# Nanobody edits at the surface of an actinomycete acetyltransferase

The binder covered a mixed surface on an acetyltransferase from Actinomycetes: a helical patch with an exposed tryptophan, strands bearing arginines and acidic residues, and a loop presenting methionine and phenylalanine. All structures and effects on binding reported here came from computation, not experiment.

Target sequence: MAEKSWQLRQDDRLVGTLTLEEIDMFWSDCRFEPAPAWDDLRPLFAASRDAWVRGDEEAALAADEAIHAEGLILVPDEGGDPITDFLIRINGETARFRH

Starting nanobody (VHH): QVQLVETGGGLVQPGGSLRLSCTASGFTIYSYEMRWVRQAPGKGLEWLSGISALRDYTTYADSVKGRFTISRDNAKNTLYLQMNSLQPDDTAVYFCAARRDDAWYLYGRGGALLYWGQGTQVTVSS

Backbone model:
């Protein structure tokens, strides 16, 4: 069976690819394969992870808003409209998003 | 001590409405993924609806979409399930449950800790 997947893009740059592995309620849990442009965003996602893990809700919310402000889109590989309003989390070679 | 308490169950006629409440203590529901699940007599657990931490993204099982509405009031630390157009096959014990939003970072999907309420009975009968 074909795997559902998306390109995570910022402007005309590929940040990485997400391949669906499982659905957990409203989360699409994915394998994440980074592209070179990911290096520019890695510190922002690391800040989000660190805030969540230490329980700092104010910093966690601010980091999630900063990621949202980066103008990322998810482009389905099978075609269809890009997803533009979503929350995404990336940790190593895994990611999850919801919309 | 963490606790979730469901209230608002009862007997209702087919086509009727009921609103369930789930009040949390020991934690703030704003930072948790919250959900409603039910168990009909002699059957397994059926997930019904969920609401995300922080932002209110909601999702519904097909069986209840359009009839049930999940919501929460962070000031009252309470989760709600508005149930409309109830039918006899909606008869079940209804549970709320909570999962920390950071569990995925720490444990991945399979290791998440869930807190459960004791349930409230809903009976739809003429």
């Amino acid at each position: 069976m074909a795997e559902k997947s998306w390109q995570l893009r910022q402007d005309d740059r590929l940040v990485g690819t997400l391949t669906l592995e499982e659905i957990d309620m409203f989360w699409s849990d994915c394998r994440f394969e980074p592209a070179p442009a990911w290096d520019d965003l890695r510190p922002l996602f690391a800040a989000s992870r660190d805030a969540w893990v230490r329980g700092d809700e104010e910093a966690a919310l601010a980091a999630d808003e900063a990621i949202h402000a980066e103008g990322l889109i998810l482009v389905p590989d099978e075609g269809g409209d890009p997803i533009t309003d979503f929350l995404i989390r990336i940790n190593g070679e895994t990611a999850r998003f919801r919309h | 001590q963490v606790q979730l308490v469901e209230t608002g169950g009862g007997l209702v006629q087919p086509g009727g409405s009921l609103r369930l409440s789930c009040t949390a203590s020991g934690f703030t529901i704003y930072s948790y993924e919250m959900r409603w699940v039910r168990q009909a007599p002699g059957k397994g657990l059926e997930w019904l609806s969920g609401i995300s931490a922080l932002r209110d993204y909601t999702t519904y099982a097909d069986s209840v979409k359009g009839r049930f509405t999940i919501s929460r009031d962070n000031a009252k630390n309470t989760l709600y399930l508005q149930m409309n157009s109830l039918q006899p096959d909606d008869t079940a014990v209804y549970f709320c449950a909570a999962r920390r939003d950071d569990a995925w970072y720490l444990y991945g999907r399979g290791g998440a800790l869930l807190y459960w309420g004791q349930g409230t009975q809903v009976t739809v009968s003429s």

Residues are numbered sequentially along each chain, not by an antibody scheme. Each trial edited the best binder so far, called the current lead, and was compared with it.

## CDR loops over the target's loop, strands and helices

Trial 1 combined Glu33 to Ser with Tyr57 to Glu, and our calculations indicated that the pair disfavored complex formation. In the current lead, Glu33 of CDR1 lay against target Phe26 and hydrogen-bonded to target Trp27, while Tyr57 of CDR2 touched target His99. The variant could not be placed reliably. Serine may be too short for that hydrogen bond, but neither edit was isolated.

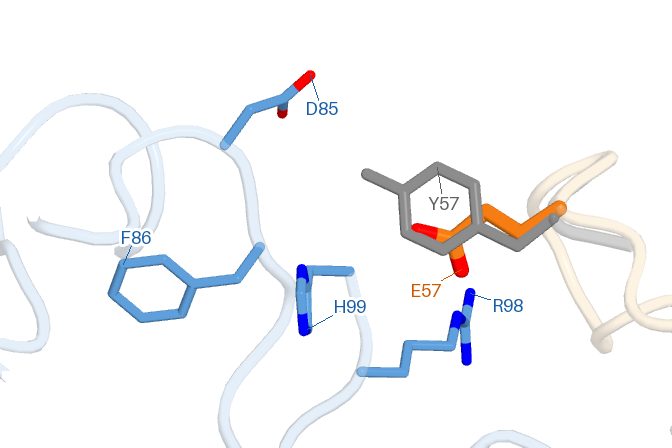
Tyr57 to Glu, overlaid on the earlier pose near target Asp85, Phe86, Arg98 and His99, with the old side chain gray, the new one orange and target residues blue. The close-ups each come from a single predicted structure, whose polar contacts are dashed; a bond that most other predictions lack is treated as absent in the text.

Carrying Leu54 to Ile in trial 2, the binder was predicted to be about as strong as the current lead. Both isomers rested on target Trp52 and Leu61, suggesting that this hydrophobic CDR2 contact tolerated different branching. Leucine was retained.

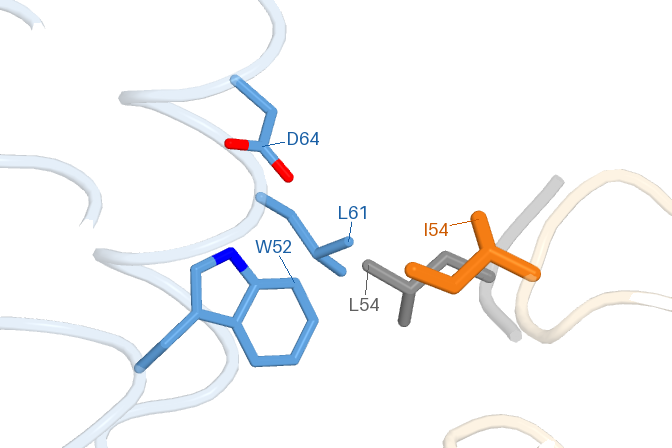
Leu54 to Ile beside target Trp52, Leu61 and Asp64.

In trial 3, Arg99 to Lys with Tyr105 to Glu, both in CDR3, was predicted to weaken binding. Arg99 had formed a salt bridge with target Asp24, close to the like-charged target Arg96. Tyr105 had nestled among target Arg49, Trp52, Arg89 and Asn91. No dependable pose emerged; losing that broad aromatic contact was a plausible cause, although the lysine may also have contributed.

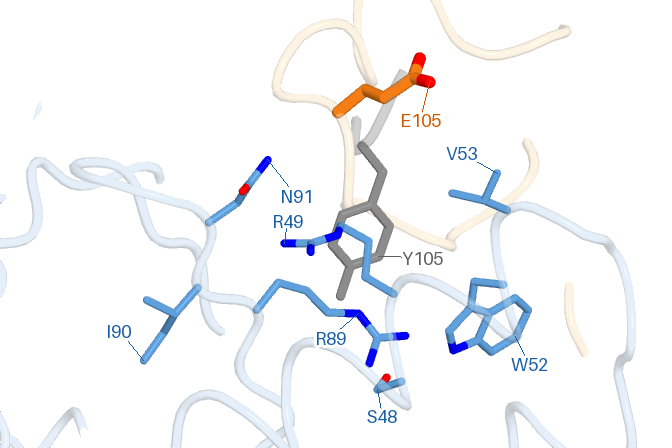
Tyr105 to Glu among target Arg49, Trp52, Arg89 and Asn91.

Given Ile51 to Thr and Ser52 to Phe in trial 4, the binder was expected to bind about as well as before. CDR2 position 51 stayed marginal, while position 52 exchanged target Phe26 and Arg98 for target Trp27 and Leu87. Binder Tyr30 gained packing against target Leu61, but binder Asp101 lost its salt bridge to target Arg89. Such gains and losses may have cancelled, and neither edit was kept.

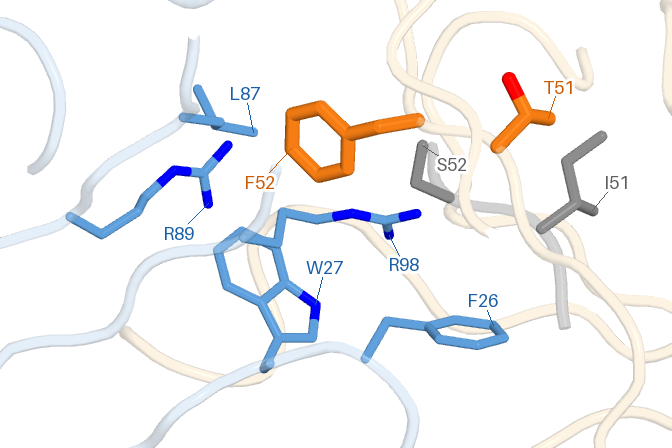
Ser52 to Phe and Ile51 to Thr near target Phe26, Trp27, Leu87 and Arg98.

## The target's acidic edge and C-terminus

For trial 5, our model suggested that Arg109 to Tyr did not affect recognition of the target. The CDR3 arginine had leaned on target Glu22, whereas tyrosine met target Asp29. A positive charge therefore seemed dispensable despite the acidic surroundings.

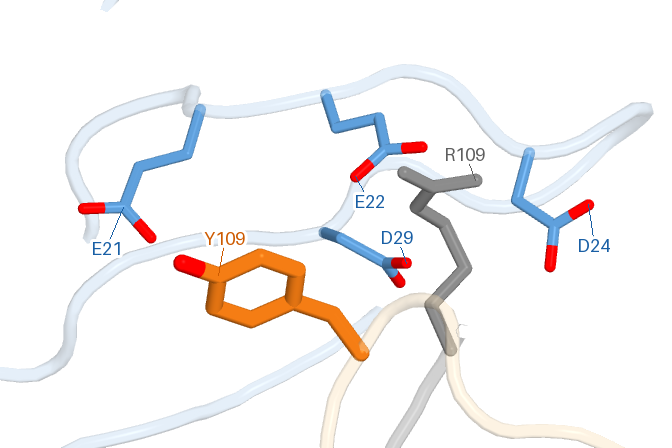
Arg109 to Tyr near target Glu21, Glu22, Asp24 and Asp29.

Trial 6 paired Ile51 to Val with Arg109 to Tyr, which our calculations indicated was neutral toward complex formation. Valine, like isoleucine, only grazed the target. This time Tyr109 found no stable partner, and binder Tyr57 left target His99, suggesting that these contacts contributed little.

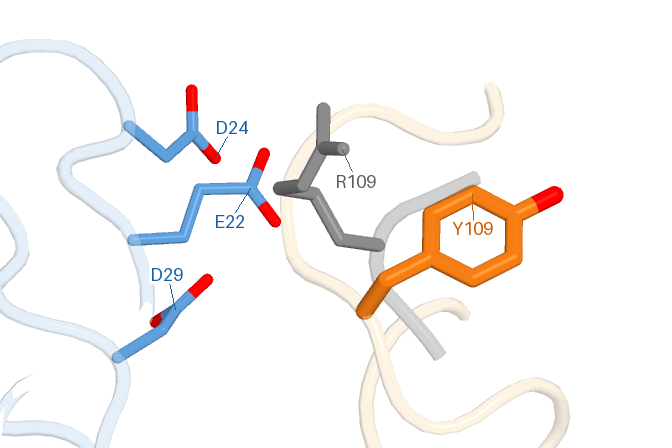
Arg109 to Tyr with target Glu22, Asp24 and Asp29.

With Tyr57 to Arg in trial 7, the binder was modelled as no different in strength from the current lead. Arginine preserved the contact with target His99 and added a hydrogen bond to its backbone, without evident benefit. The starting design remained the current lead.

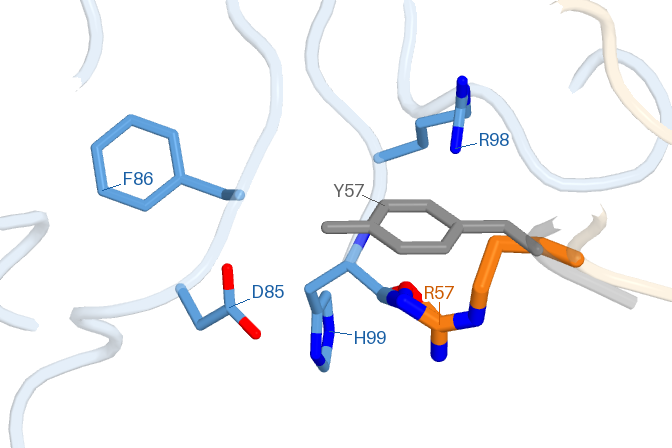
Tyr57 to Arg near target Asp85, Phe86, Arg98 and His99.

## Around target Phe26 and Val53

In trial 8, Glu33 to Trp with Gly50 to Lys was predicted to weaken binding. Glu33 had contacted target Phe26 and Trp27, and Gly50 of CDR2 had just brushed the same phenylalanine. The variant's placement was uncertain, so crowding by the larger side chains and loss of the glutamate's hydrogen bond remained only possible explanations.

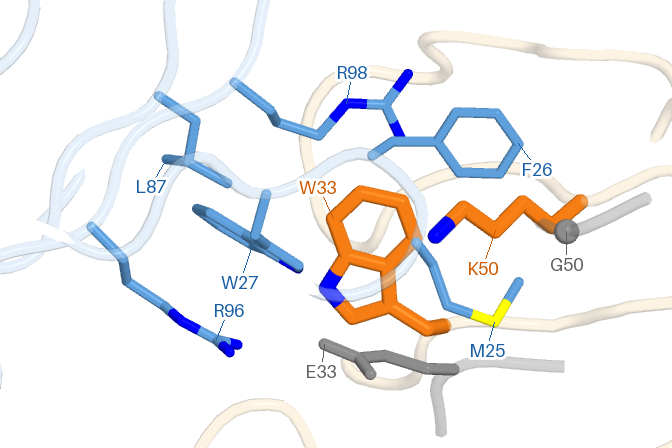
Glu33 to Trp and Gly50 to Lys near target Met25, Phe26, Trp27 and Arg98.

Given Tyr105 to Phe and Leu106 to Phe in trial 9, the binder was expected to bind worse. Tyr105 had spanned the target's helical and strand surfaces, and its CDR3 neighbor Leu106 had touched target Val53. The edits removed a hydroxyl and added bulk, but without a reliable pose neither change could be singled out.

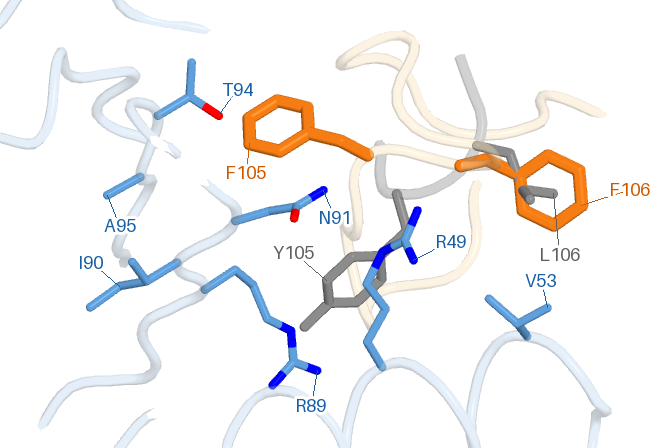
Tyr105 to Phe and Leu106 to Phe near target Arg49, Val53, Arg89 and Asn91.

For trial 10, our model suggested that Glu33 to Val with Leu106 to Val hindered recognition. The new contacts could not be resolved. A valine side chain cannot hydrogen-bond to target Trp27 as Glu33 had, and at position 106 it may have reached target Val53 less well.

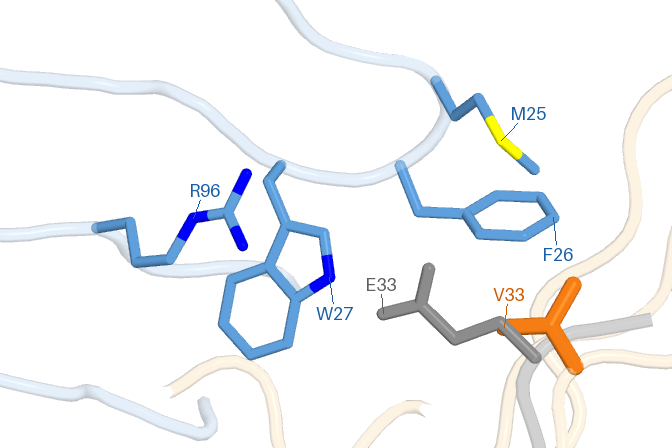
Glu33 to Val beside target Met25, Phe26, Trp27 and Arg96.

Trial 11 introduced Ser52 to Gly and Arg109 to Met, which together were calculated to be neutral toward complex formation. Glycine gave up serine's packing against target Phe26 and Arg98, only skimming the latter, and methionine met target Asp29 instead of Glu22. Both positions again appeared permissive.

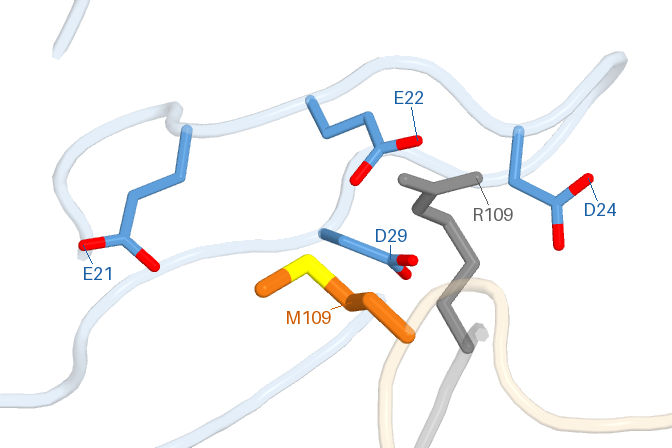
Arg109 to Met near target Glu21, Glu22, Asp24 and Asp29.

Carrying the CDR1 edits Tyr30 to Phe and Glu33 to Phe in trial 12, the binder was predicted to be weaker than the current lead. Tyr30 had scarcely reached target Leu61, whereas Glu33 had engaged target Phe26 and Trp27. The glutamate thus seemed the likelier loss, though the variant had no trustworthy pose.

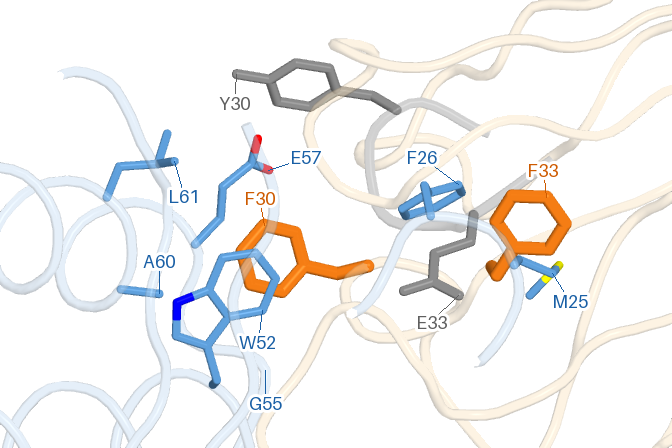
Glu33 to Phe and Tyr30 to Phe with target Met25, Phe26, Trp52 and Leu61.

In trial 13, Tyr30 to Phe with Glu33 to Met was predicted to weaken binding. Methionine roughly matches glutamate's reach but lacks its carboxylate, and the complex was again poorly defined. This suggested a need for polar chemistry near target Trp27, although Glu33 was never edited alone. The current lead was unchanged.

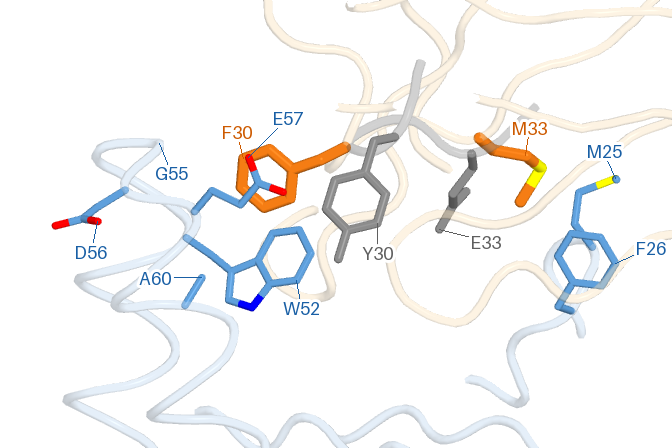
Glu33 to Met and Tyr30 to Phe with target Met25, Phe26, Trp52 and Glu57.

## Around target Trp52, Arg89 and Arg98

Given Asp101 to Glu in trial 14, the binder was expected to bind far better. Both CDR3 residues lay against target Trp52 and formed a salt bridge with target Arg89. Elsewhere, binder Glu33 gained a salt bridge to target Arg98, and binder Trp47 and Ala53 reached target Phe26 and Trp52, respectively, while binder Ser52 left target Phe26. The extra methylene may have preserved the charge pair while letting neighboring loops settle better. This variant became the current lead.

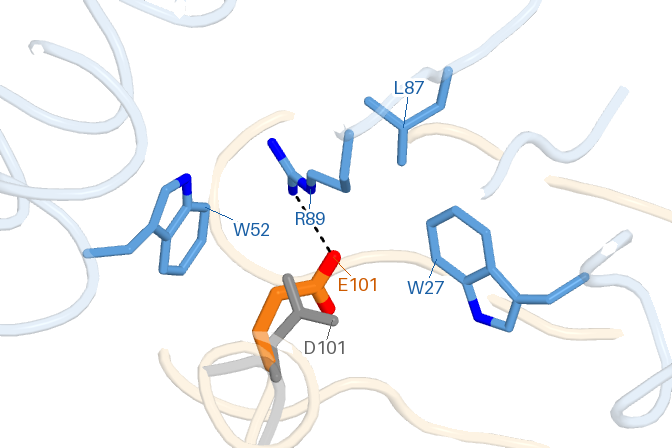
Asp101 to Glu among target Trp27, Trp52, Leu87 and Arg89.

For trial 15, our model suggested that Tyr57 to Leu with Asp102 to Ala enhanced recognition. In the current lead, Tyr57 had contacted target Asp85, Phe86, Leu87, Arg98 and His99; leucine kept only the arginine. Ala102 of CDR3 touched target Trp52 as aspartate had, and binder Ser31 joined it there. Removing a charge beside that ring may have helped, but the contacts did not clearly explain the gain. Both edits were carried forward.

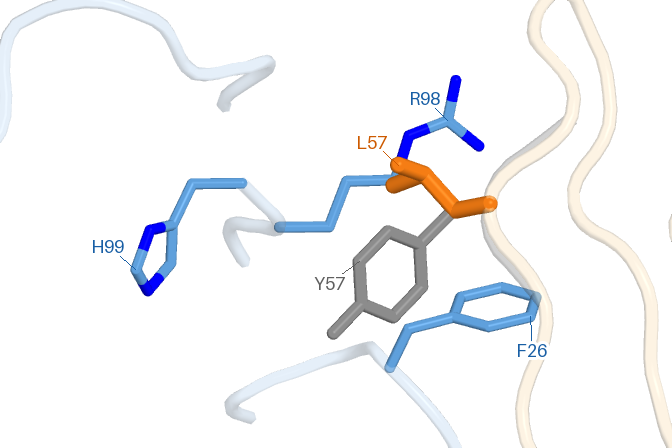
Tyr57 to Leu, with the old binder overlaid on the new pose, near target Phe26, Arg98 and His99.

Trial 16 combined Leu57 to Asp with Tyr105 to Trp, and our calculations indicated that this disfavored complex formation. Asp57 replaced packing against target Arg98 with a salt bridge, while binder Ala53 lost its backbone hydrogen bond to that arginine. Trp105 kept most of tyrosine's partners but lost target Val53. These losses may have outweighed the new contacts, and both edits were dropped.

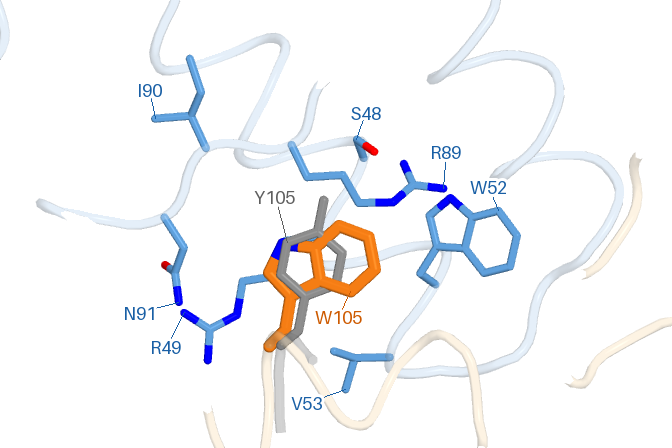
Tyr105 to Trp among target Arg49, Trp52, Val53, Arg89 and Asn91.

Carrying Arg55 to Asp and Leu113 to Gly in trial 17, the binder was predicted to be stronger than the current lead. The CDR2 charge reversal switched a salt bridge from target Asp85 to target Arg98. Position 113 made no lasting contact before or after, yet binder Arg100 gained hydrogen bonds to the backbone of target Trp52 and Val53, and binder Arg99 lost its bridge to target Asp24. Either the new charge pair or a glycine-assisted shift of CDR3 could have been responsible. Both edits entered the current lead.

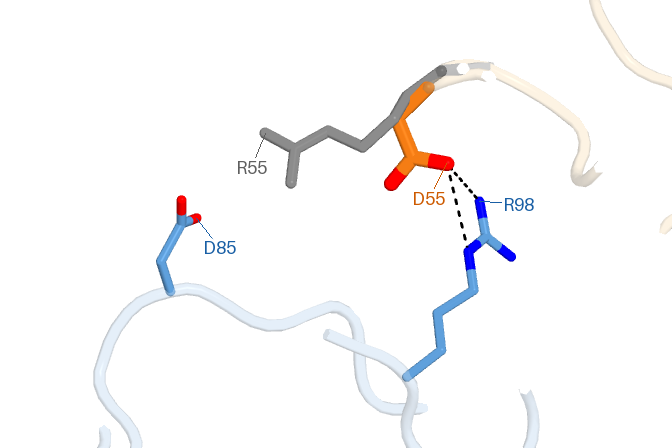
Arg55 to Asp near target Asp85 and Arg98.

In trial 18, Ser52 to Ala was predicted to leave binding essentially unchanged. Alanine kept the contact with target Phe26 but not target Arg98, consistent with the earlier tolerance at this position. Serine was retained.

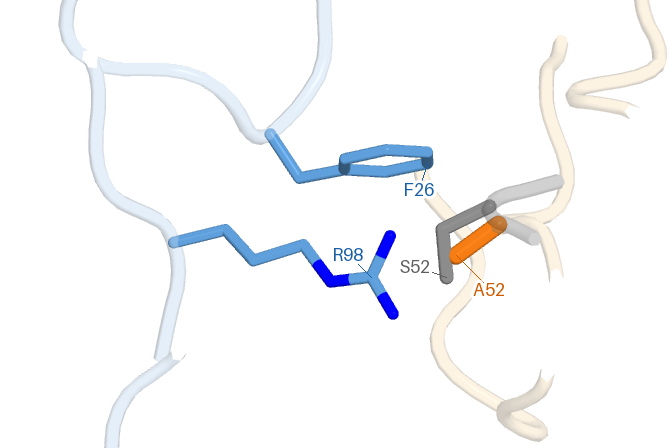
Ser52 to Ala beside target Phe26 and Arg98.

## The whole interface

The best design, from trial 17, carried Arg55 to Asp, Tyr57 to Leu, Asp101 to Glu, Asp102 to Ala and Leu113 to Gly. It was predicted to bind far better than the start, with a confidently modelled interface.

Final sequence: QVQLVETGGGLVQPGGSLRLSCTASGFTIYSYEMRWVRQAPGKGLEWLSGISALDDLTTYADSVKGRFTISRDNAKNTLYLQMNSLQPDDTAVYFCAARREAAWYLYGRGGAGLYWGQGTQVTVSS

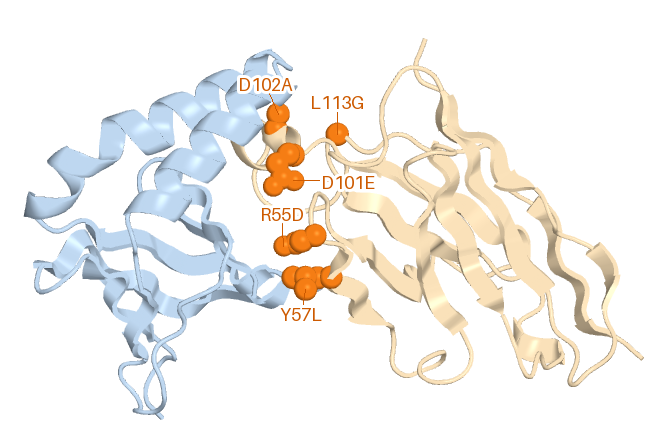
The final complex, with the target pale blue, the binder pale orange and side chains that differ from the start as orange spheres.

The predictions favored a binder that met the target's arginines with acids and surrounded target Trp52 with nonpolar surface. The clearest preference was for glutamate over aspartate at binder position 101, which in the final model bridged target Arg89 and Arg98. Binder Asp55, Leu57, Ala102 and Gly113 were favored only as members of paired edits.

The predictions also favored keeping binder Glu33 as a hydrogen-bond partner for target Trp27, Tyr105 across the helical and strand surfaces, and Leu106 against target Val53. Every variant replacing one of these fared worse, always with a second edit present, so such replacements appeared best avoided, even with similar side chains. Binder Trp104 covered the target's strands but was never varied. Binder position 54 accepted either leucine or isoleucine, and the substitutions tried at positions 51, 52 and 109 brought no predicted gain.